The site on the cell division protein BolA, from a Gammaproteobacteria bacterium, poses a mixed chemical problem. Helices and strands lie side by side, and greasy side chains are interspersed with polar and positively charged ones, so a binder has to bury the former without leaving the latter short of partners. The binder here was a 72-residue miniprotein. All structures were computer models, and every outcome is a prediction drawn from them rather than a measurement.

Target sequence: MEAEALKARLKSDLSAESVDVSLDGDRAAINVVAAVFEGLSRVKRQQMVYRYLNNEITSGAIHAVTISAKAPSER

Starting binder: SLKKIVELFEKYVEKNDTVEFPPLMSLAFPVLTALEETGDEEKALEYLKNQGITEEILKRLEETLLKKIENN

Predicted complex (target, then binder):
């Protein structure tokens, strides 16, 4: 999966204010700022992002994921 | 138990500013989803089994989470 494609999908599906995706070998770092995260637990927010990487992680293409998911008020 | 897995995962996530999910620990997200969707641990186990997440894998996940919590 390409980083720009993942970024665009996250931005569109979550109506995110900002998205940053970095794919470095088998590691992924994802930063999302979206109003949908307001009032949600940290685990729930990460769950909403993780679903877009599920296949890559279960296949072994991505070994580790770092997720930062914040509401705009939390920047 | 599945509820224990979720409890440990939530503690791990809350303790760490940057959360890294190795493939095994990322399976905690499907476990959380299964409990939310079914509302019942036995039904959640069937849901996970249909996705290829076996009880053996869940045991390993719980053990891994316990080690992470104990080391923190």
């Amino acid at each position: 999966m390409e980083a720009e494609a993942l970024k665009a999908r996250l931005k569109s599906d979550l109506s995110a204010e900002s998205v940053d995706v970095s794919l470095d070998g088998d590691r992924a770092a994802i930063n999302v700022v979206a109003a949908v995260f307001e009032g949600l637990s940290r685990v729930k927010r990460q769950q909403m992002v993780y679903r877009y990487l599920n296949n890559e992680i279960t296949s072994g293409a991505i070994h580790a994921v770092t997720i930062s998911a914040k509401a705009p008020s939390e920047r | 138990s599945l509820k224990k897995i979720v409890e440990l995962f939530e503690k791990y996530v809350e303790k760490n500013d940057t959360v890294e999910f190795p493939p095994l620990m990322s399976l905690a997200f499907p476990v959380l989803t299964a409990l939310e969707e079914t509302g019942d641990e036995e039904k959640a186990l069937e849901y996970l089994k249909n996705q290829g997440i076996t009880e053996e894998i869940l045991k390993r996940l719980e053990e891994t989470l316990l080690k992470k919590i104990e080391n923190n």

Substitutions always refer to the binder, and each mutant was made from the current lead and compared with it. That was initially the starting design, which had no reliably modelled position on the target.

The first mutant, p.Phe9Trp with p.Glu20Gln, was predicted to be neutral. It enlarged an aromatic residue in helix 1 and removed a charge from the binder's strand, but the binding mode stayed unresolved, leaving no contacts to interpret.

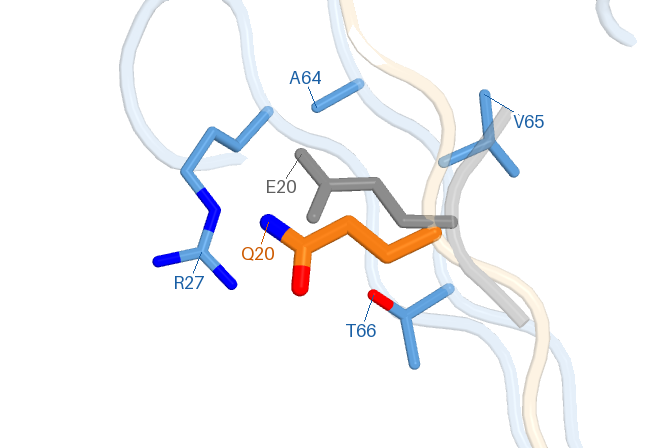
The p.Glu20Gln site with target Arg27, Ala64, Val65 and Thr66; in close-ups the old side chain is gray, the new one orange and the target's residues blue. Throughout, dashed lines are the polar contacts of just the one model drawn; the discussion ignores those that don't recur across predictions.

Combining p.Thr18Leu, p.Ser26Met, p.Phe29His and p.Leu32Ile brought no predicted change either. Contacts did emerge: loop residue Leu18 lay against target Thr66, while in helix 2, Met26 met target Tyr50 and Ile57, His29 met target Gln46, Gln47 and Tyr50, and Ile32 met target Gln47. Why these gave no advantage was unclear, and the starting design stayed.

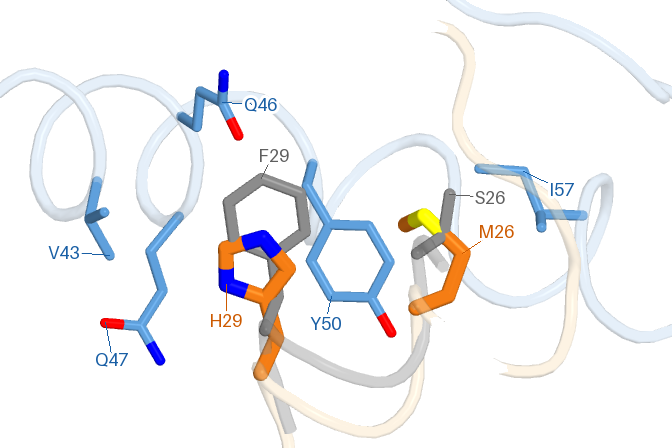
The p.Phe29His and p.Ser26Met substitutions with target Val43, Gln46, Gln47, Tyr50 and Ile57.

The pair p.Glu14Asp and p.Glu20Ile was predicted to be neutral and was not kept. Asp14, in helix 1, only grazed target Arg42. Ile20 formed a backbone hydrogen bond with target Val65, the kind that joins neighbouring strands, which does not specifically require isoleucine.

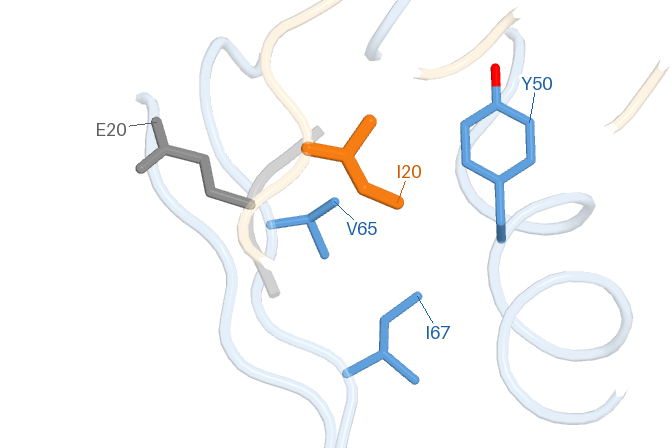
The p.Glu20Ile substitution, with the old binder superimposed on the new pose, and target Tyr50, Val65 and Ile67.

On its own, p.Leu32Met was predicted to boost binding. Where the parent had no settled placement, Met32 in helix 2 now rested on target Val43 and Gln47. Methionine is unbranched and flexible, which may have helped it fit this helical surface. This mutant became the current lead.

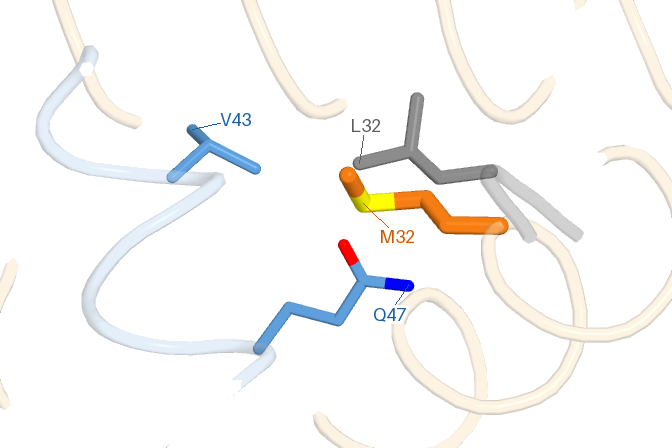
The p.Leu32Met substitution with target Val43 and Gln47.

Adding p.Asp17Glu and p.Ser26Ala gave a predicted gain, and both were carried forward. In the binder's loop, Glu17 still leaned on target Arg42 but lacked the salt bridge that Asp17 had made with it. Binder Glu14 picked up contact with that arginine and a hydrogen bond to the backbone of target Val43. Ser26 had sat against target Tyr50 and Ile57, whereas Ala26 only brushed them and Val65. Alanine favors helices and brings no hydroxyl into a greasy patch, a plausible advantage, though neither substitution was tested alone.

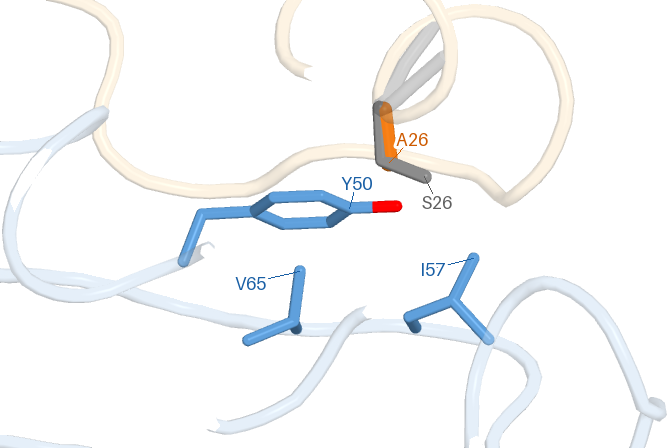
The p.Ser26Ala substitution with target Tyr50, Ile57 and Val65.

The single substitution p.Pro30Ser was predicted to be deleterious. Pro30, in helix 2, had rested against target Tyr50, while serine made only glancing contact with Tyr50 and Asn54. Binder residues 13, 14 and 16 gained backbone hydrogen bonds to target Arg42, but Glu17, Thr18 and Val19 lost their respective contacts with target Arg42, Gln46 and Thr66. The proline ring probably supplied both nonpolar surface and a useful local shape, and it stayed.

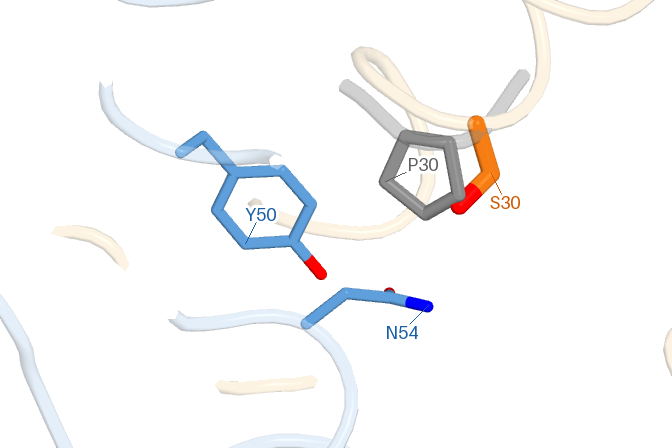
The p.Pro30Ser substitution with target Tyr50 and Asn54.

A large predicted gain came from p.Pro22Asp, p.Leu27Lys and p.Met32Arg together. The new side chains themselves did little to explain it. Asp22, just before helix 2, skimmed target Ile57, His63 and Ala64, where proline had skimmed His63. Lys27 gave up leucine's faint contacts, and Arg32 kept target Val43 but not Gln47.

The interface also rearranged. Binder Glu17 formed a salt bridge with target Lys70, Thr18 settled on target Thr66, and Val19 moved from Thr66 to target Gln46, while hydrogen bonds from binder Glu14 and Thr18 were lost. Aspartate often caps the start of a helix, so better positioning is one possible explanation. All three substitutions entered the current lead.

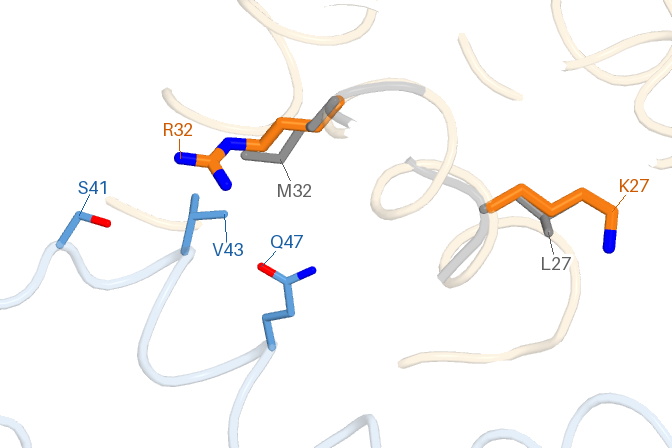
The p.Met32Arg and p.Leu27Lys substitutions, with the old binder superimposed on the new pose, and target Ser41, Val43 and Gln47.

The mutant carrying p.Glu7Ser and p.Glu20Thr was predicted to be beneficial and became the current lead. Position 7, in helix 1, had no lasting target contact in either form. Glu20 had formed a salt bridge with target Arg27 and touched Ala64; Thr20 instead lay against target Thr66 and hydrogen-bonded to it, while binder Thr18 loosened its hold there. Threonine suits strands, and its short polar side chain may have been worth more here than an exposed salt bridge, although a contribution from Ser7 cannot be excluded.

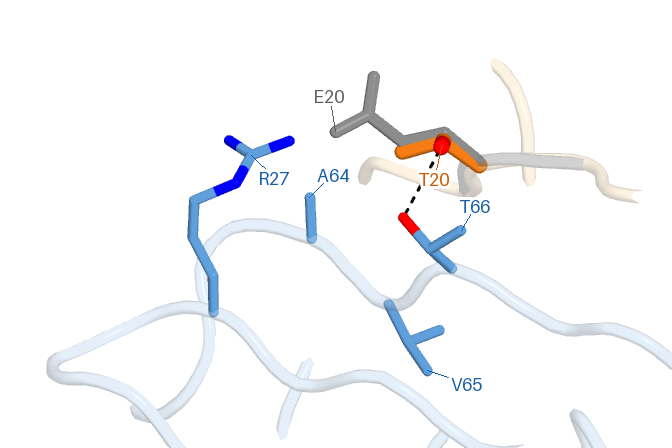
The p.Glu20Thr substitution with target Arg27, Ala64, Val65 and Thr66.

Next, p.Lys15Ala, p.Glu55Asp, p.Lys67Gln and p.Glu70Ala were together predicted to boost binding, and all were kept. Binder positions 55, 67 and 70, in helix 4, stayed clear of the target, and position 15 only grazed target Arg42 before and after. The backbone of binder Asn16 gained a hydrogen bond to that arginine. Removing a nearby positive charge might have eased its approach, but the contacts explain little.

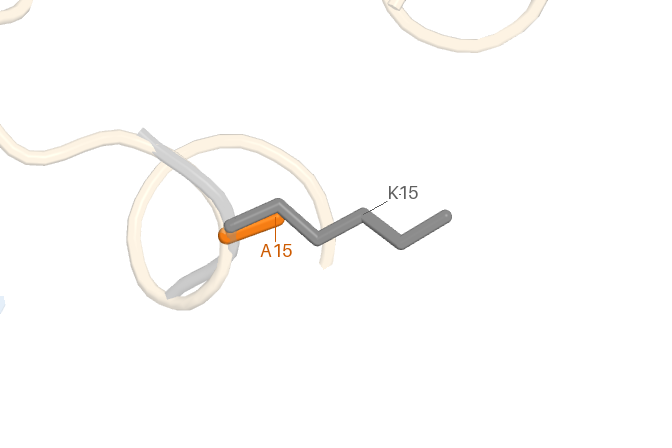
The p.Lys15Ala substitution, with no target residue close enough to be drawn.

For p.Glu10Lys, p.Ala15Arg, p.Asn16Thr and p.Asp22Glu, the result was a predicted loss. Lys10 kept glutamate's contact with target Val43, and Glu22 the same light contacts as aspartate. Arg15 and Thr16, however, no longer engaged target Arg42, and binder Glu14 lost its hydrogen bonds to it. Extra positive charge near that arginine may have been unwelcome. New contacts from binder Thr18 to target Thr66 and binder Arg32 to target Gln47 did not compensate, and the current lead stood.

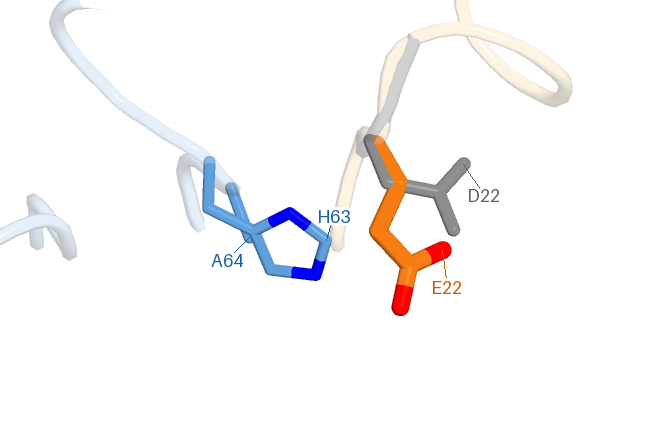
The p.Asp22Glu substitution with target His63 and Ala64.

The combination of p.Thr18Tyr, p.Asp22Ile and p.Pro23Met was predicted to diminish binding sharply. Yet each added contact: Tyr18 lay on target Thr66 and Ser68, and Ile22 on target Ala64, all only brushed before, while Met23 extended proline's contact with target Ile57 to Thr58. The contacts therefore do not explain the result. Losing both aspartate and proline at the start of helix 2 may have disturbed its shape.

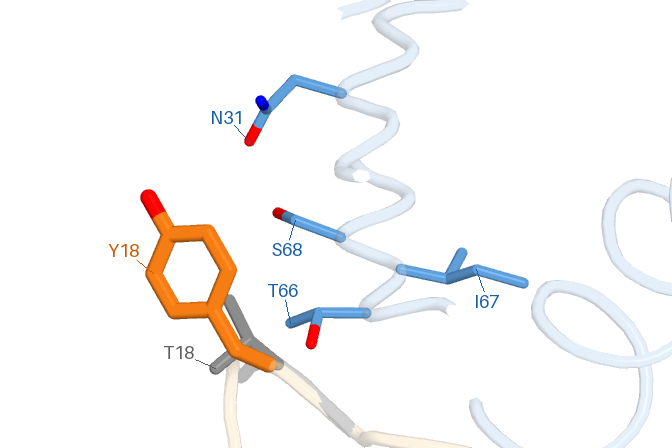
The p.Thr18Tyr substitution with target Asn31, Thr66, Ile67 and Ser68.

With p.Glu17Arg, p.Thr18Ile, p.Asp22Glu and p.Arg32Tyr, the predicted loss was large. Arg17 put a positive charge beside target Lys70 in place of a salt bridge, the likeliest problem, and binder Glu14 lost a backbone hydrogen bond to target Arg42. Ile18 and Glu22 remained peripheral. Tyr32 reached target Lys44 as well as Val43, and binder Thr33 hydrogen-bonded to target Gln47, without rescuing the mutant.

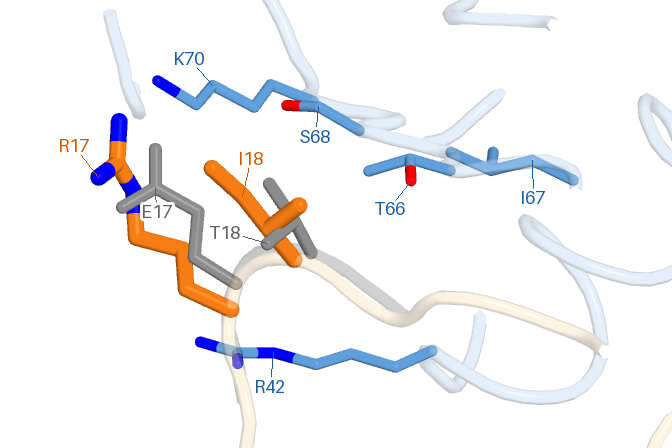
The p.Glu17Arg and p.Thr18Ile substitutions with target Arg42, Thr66, Ile67, Ser68 and Lys70.

Introducing p.Thr18Trp and p.Asp22Tyr was predicted to be deleterious. Both aromatics turned light contact into close packing, Trp18 across target Ile30, Asn31 and Thr66 to Ser68, and Tyr22 on target His63 and Ala64. Meanwhile binder Thr20 lost its packing on target Thr66, and binder Glu14 a backbone hydrogen bond to target Arg42. Bulk at both ends of the binder's strand apparently came at the expense of existing interactions.

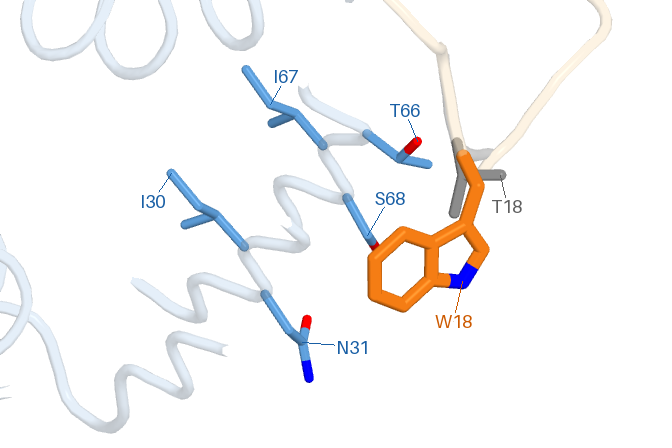
The p.Thr18Trp substitution with target Ile30, Asn31, Thr66, Ile67 and Ser68.

The pair p.Glu17Trp and p.Val19Phe was predicted to be strongly deleterious. Trp17 spread over target Arg42, Lys70 and Glu74 but could not form glutamate's salt bridge. Phe19 preserved the backbone pairing with target Ile67 while losing valine's fit against target Gln46. Either loss could have outweighed the added contacts, which included binder Phe21 on target Val65.

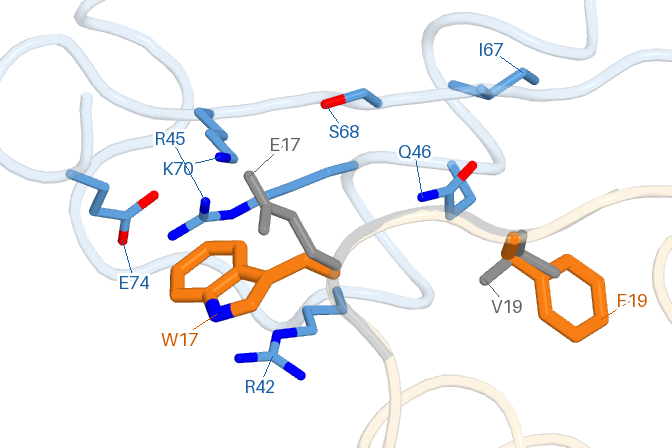
The p.Glu17Trp and p.Val19Phe substitutions with target Arg42, Arg45, Gln46, Ile67, Ser68, Lys70 and Glu74.

Together, p.Glu14Arg, p.Pro23Gly, p.Ala26Leu and p.Arg32Glu produced a large predicted loss. Arg14 surrendered glutamate's hydrogen bonds and packing with target Arg42, Gly23 lost proline's hold on target Ile57, and Glu32 left target Val43. Leu26 reached target Ile57, His63 and Val65 instead of alanine's partner, Tyr50. Binder Asp22 gained contact with target Ala64, but binder Phe9, Thr20 and Phe21 each lost packing, suggesting a broad disruption that cannot be assigned to one substitution.

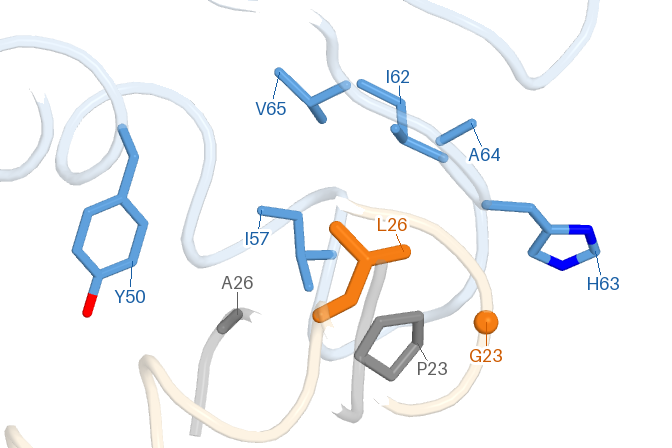
The p.Ala26Leu and p.Pro23Gly substitutions with target Tyr50, Ile57, Ile62, His63, Ala64 and Val65.

The set p.Glu14Ile, p.Thr18Arg and p.Thr33Leu was predicted to diminish binding. Arg18 gained a hydrogen bond to target Asn31 and closer contact with Thr66, while Leu33 lost threonine's slight contact with target Gln47. Ile14 still lay against target Arg42, but the hydrogen bonds to it from binder positions 14 and 16 disappeared. Nonpolar contact was probably a poor replacement for that network.

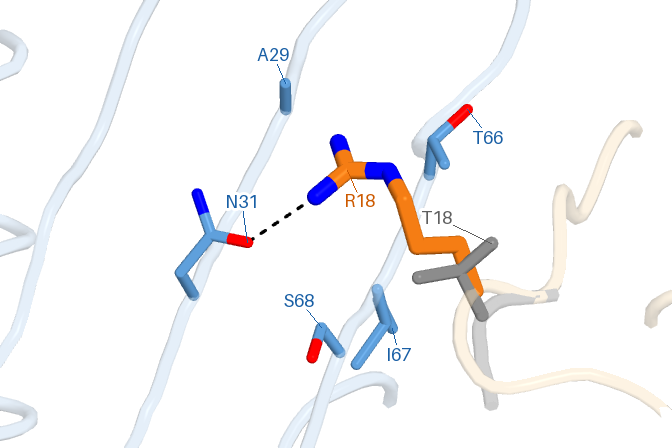
The p.Thr18Arg substitution with target Ala29, Asn31, Thr66, Ile67 and Ser68.

The mutant with p.Thr18Lys, p.Val19Gln, p.Thr20Tyr and p.Ala26Leu was predicted to diminish binding greatly. The backbone of Lys18 bonded to target Gln46, and Gln19 stayed paired with target Ile67, but its side chain moved from Gln46 to Ile67 and Ser68. Tyr20 exchanged threonine's hydrogen bond and packing with target Thr66 for contact with Ala64. Leu26 added target Ile57 and Val65 to Tyr50, and may have crowded its neighbours, since binder Phe21 lost target Tyr50 and binder Pro23 shifted from target Ile57 to His63. Binder Asn16 also lost its bond to target Arg42, and scattered new contacts did not make up the difference.

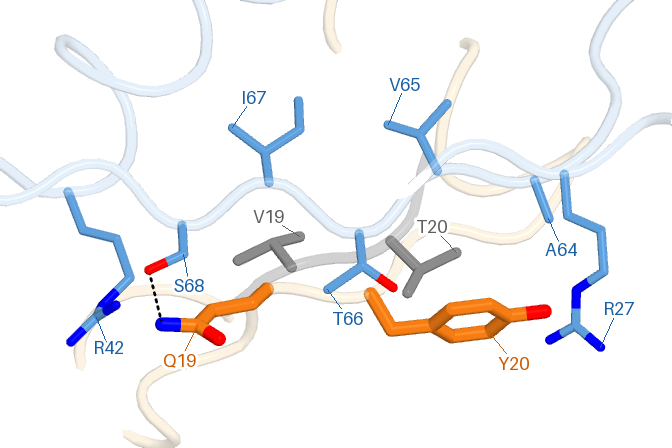
The p.Val19Gln and p.Thr20Tyr substitutions with target Arg27, Arg42 and Ala64 through Ser68.

The best design overall was thus the lead obtained on adding p.Lys15Ala, p.Glu55Asp, p.Lys67Gln and p.Glu70Ala. It also retained p.Glu7Ser, p.Asp17Glu, p.Glu20Thr, p.Pro22Asp, p.Ser26Ala, p.Leu27Lys and p.Met32Arg, the last at what was originally Leu32. It had a confidently modelled interface and a large predicted gain over the start.

Final binder: SLKKIVSLFEKYVEANETVTFDPLMAKAFPVRTALEETGDEEKALEYLKNQGITDEILKRLEETLLQKIANN

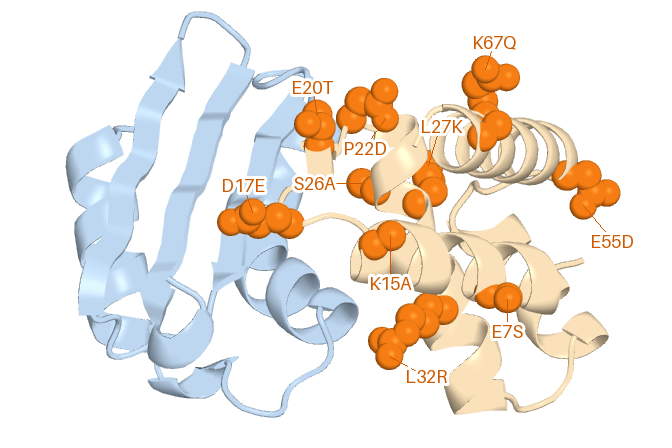
The whole final complex, with the target pale blue, the binder pale orange and side chains that differ from the start shown as orange spheres.

Against this target, the predictions favored a short binder strand with supporting helices. Binder Val19 and Phe21 paired through their backbones with target Ile67 and Val65, and Thr20 supplied a compact hydrogen-bonding partner for target Thr66. Aromatic Phe21 and Phe29 covered target Gln46 and Tyr50, accompanied by small Ala26 on Tyr50 and Pro23 on target Ile57. Target Val43 was enclosed by binder Phe9, Glu10, Val13 and a long, flexible side chain at 32. The target's positive charges were best met by acids and backbone oxygens: binder Glu14 and the backbone of Asn16 for Arg42, and binder Glu17 for Lys70.

The predictions disfavored serine in place of binder Pro30. With less certainty, because the substitutions came in groups, they also disfavored positive charge at binder positions 14, 15 and 17, replacing Asp22 or Pro23, and larger side chains at 18, 19, 20 and 26. Added contact repeatedly accompanied a predicted loss, so preserving the fit of the strand and the polar partners of target Arg42 and Lys70 appeared to matter more than covering extra surface.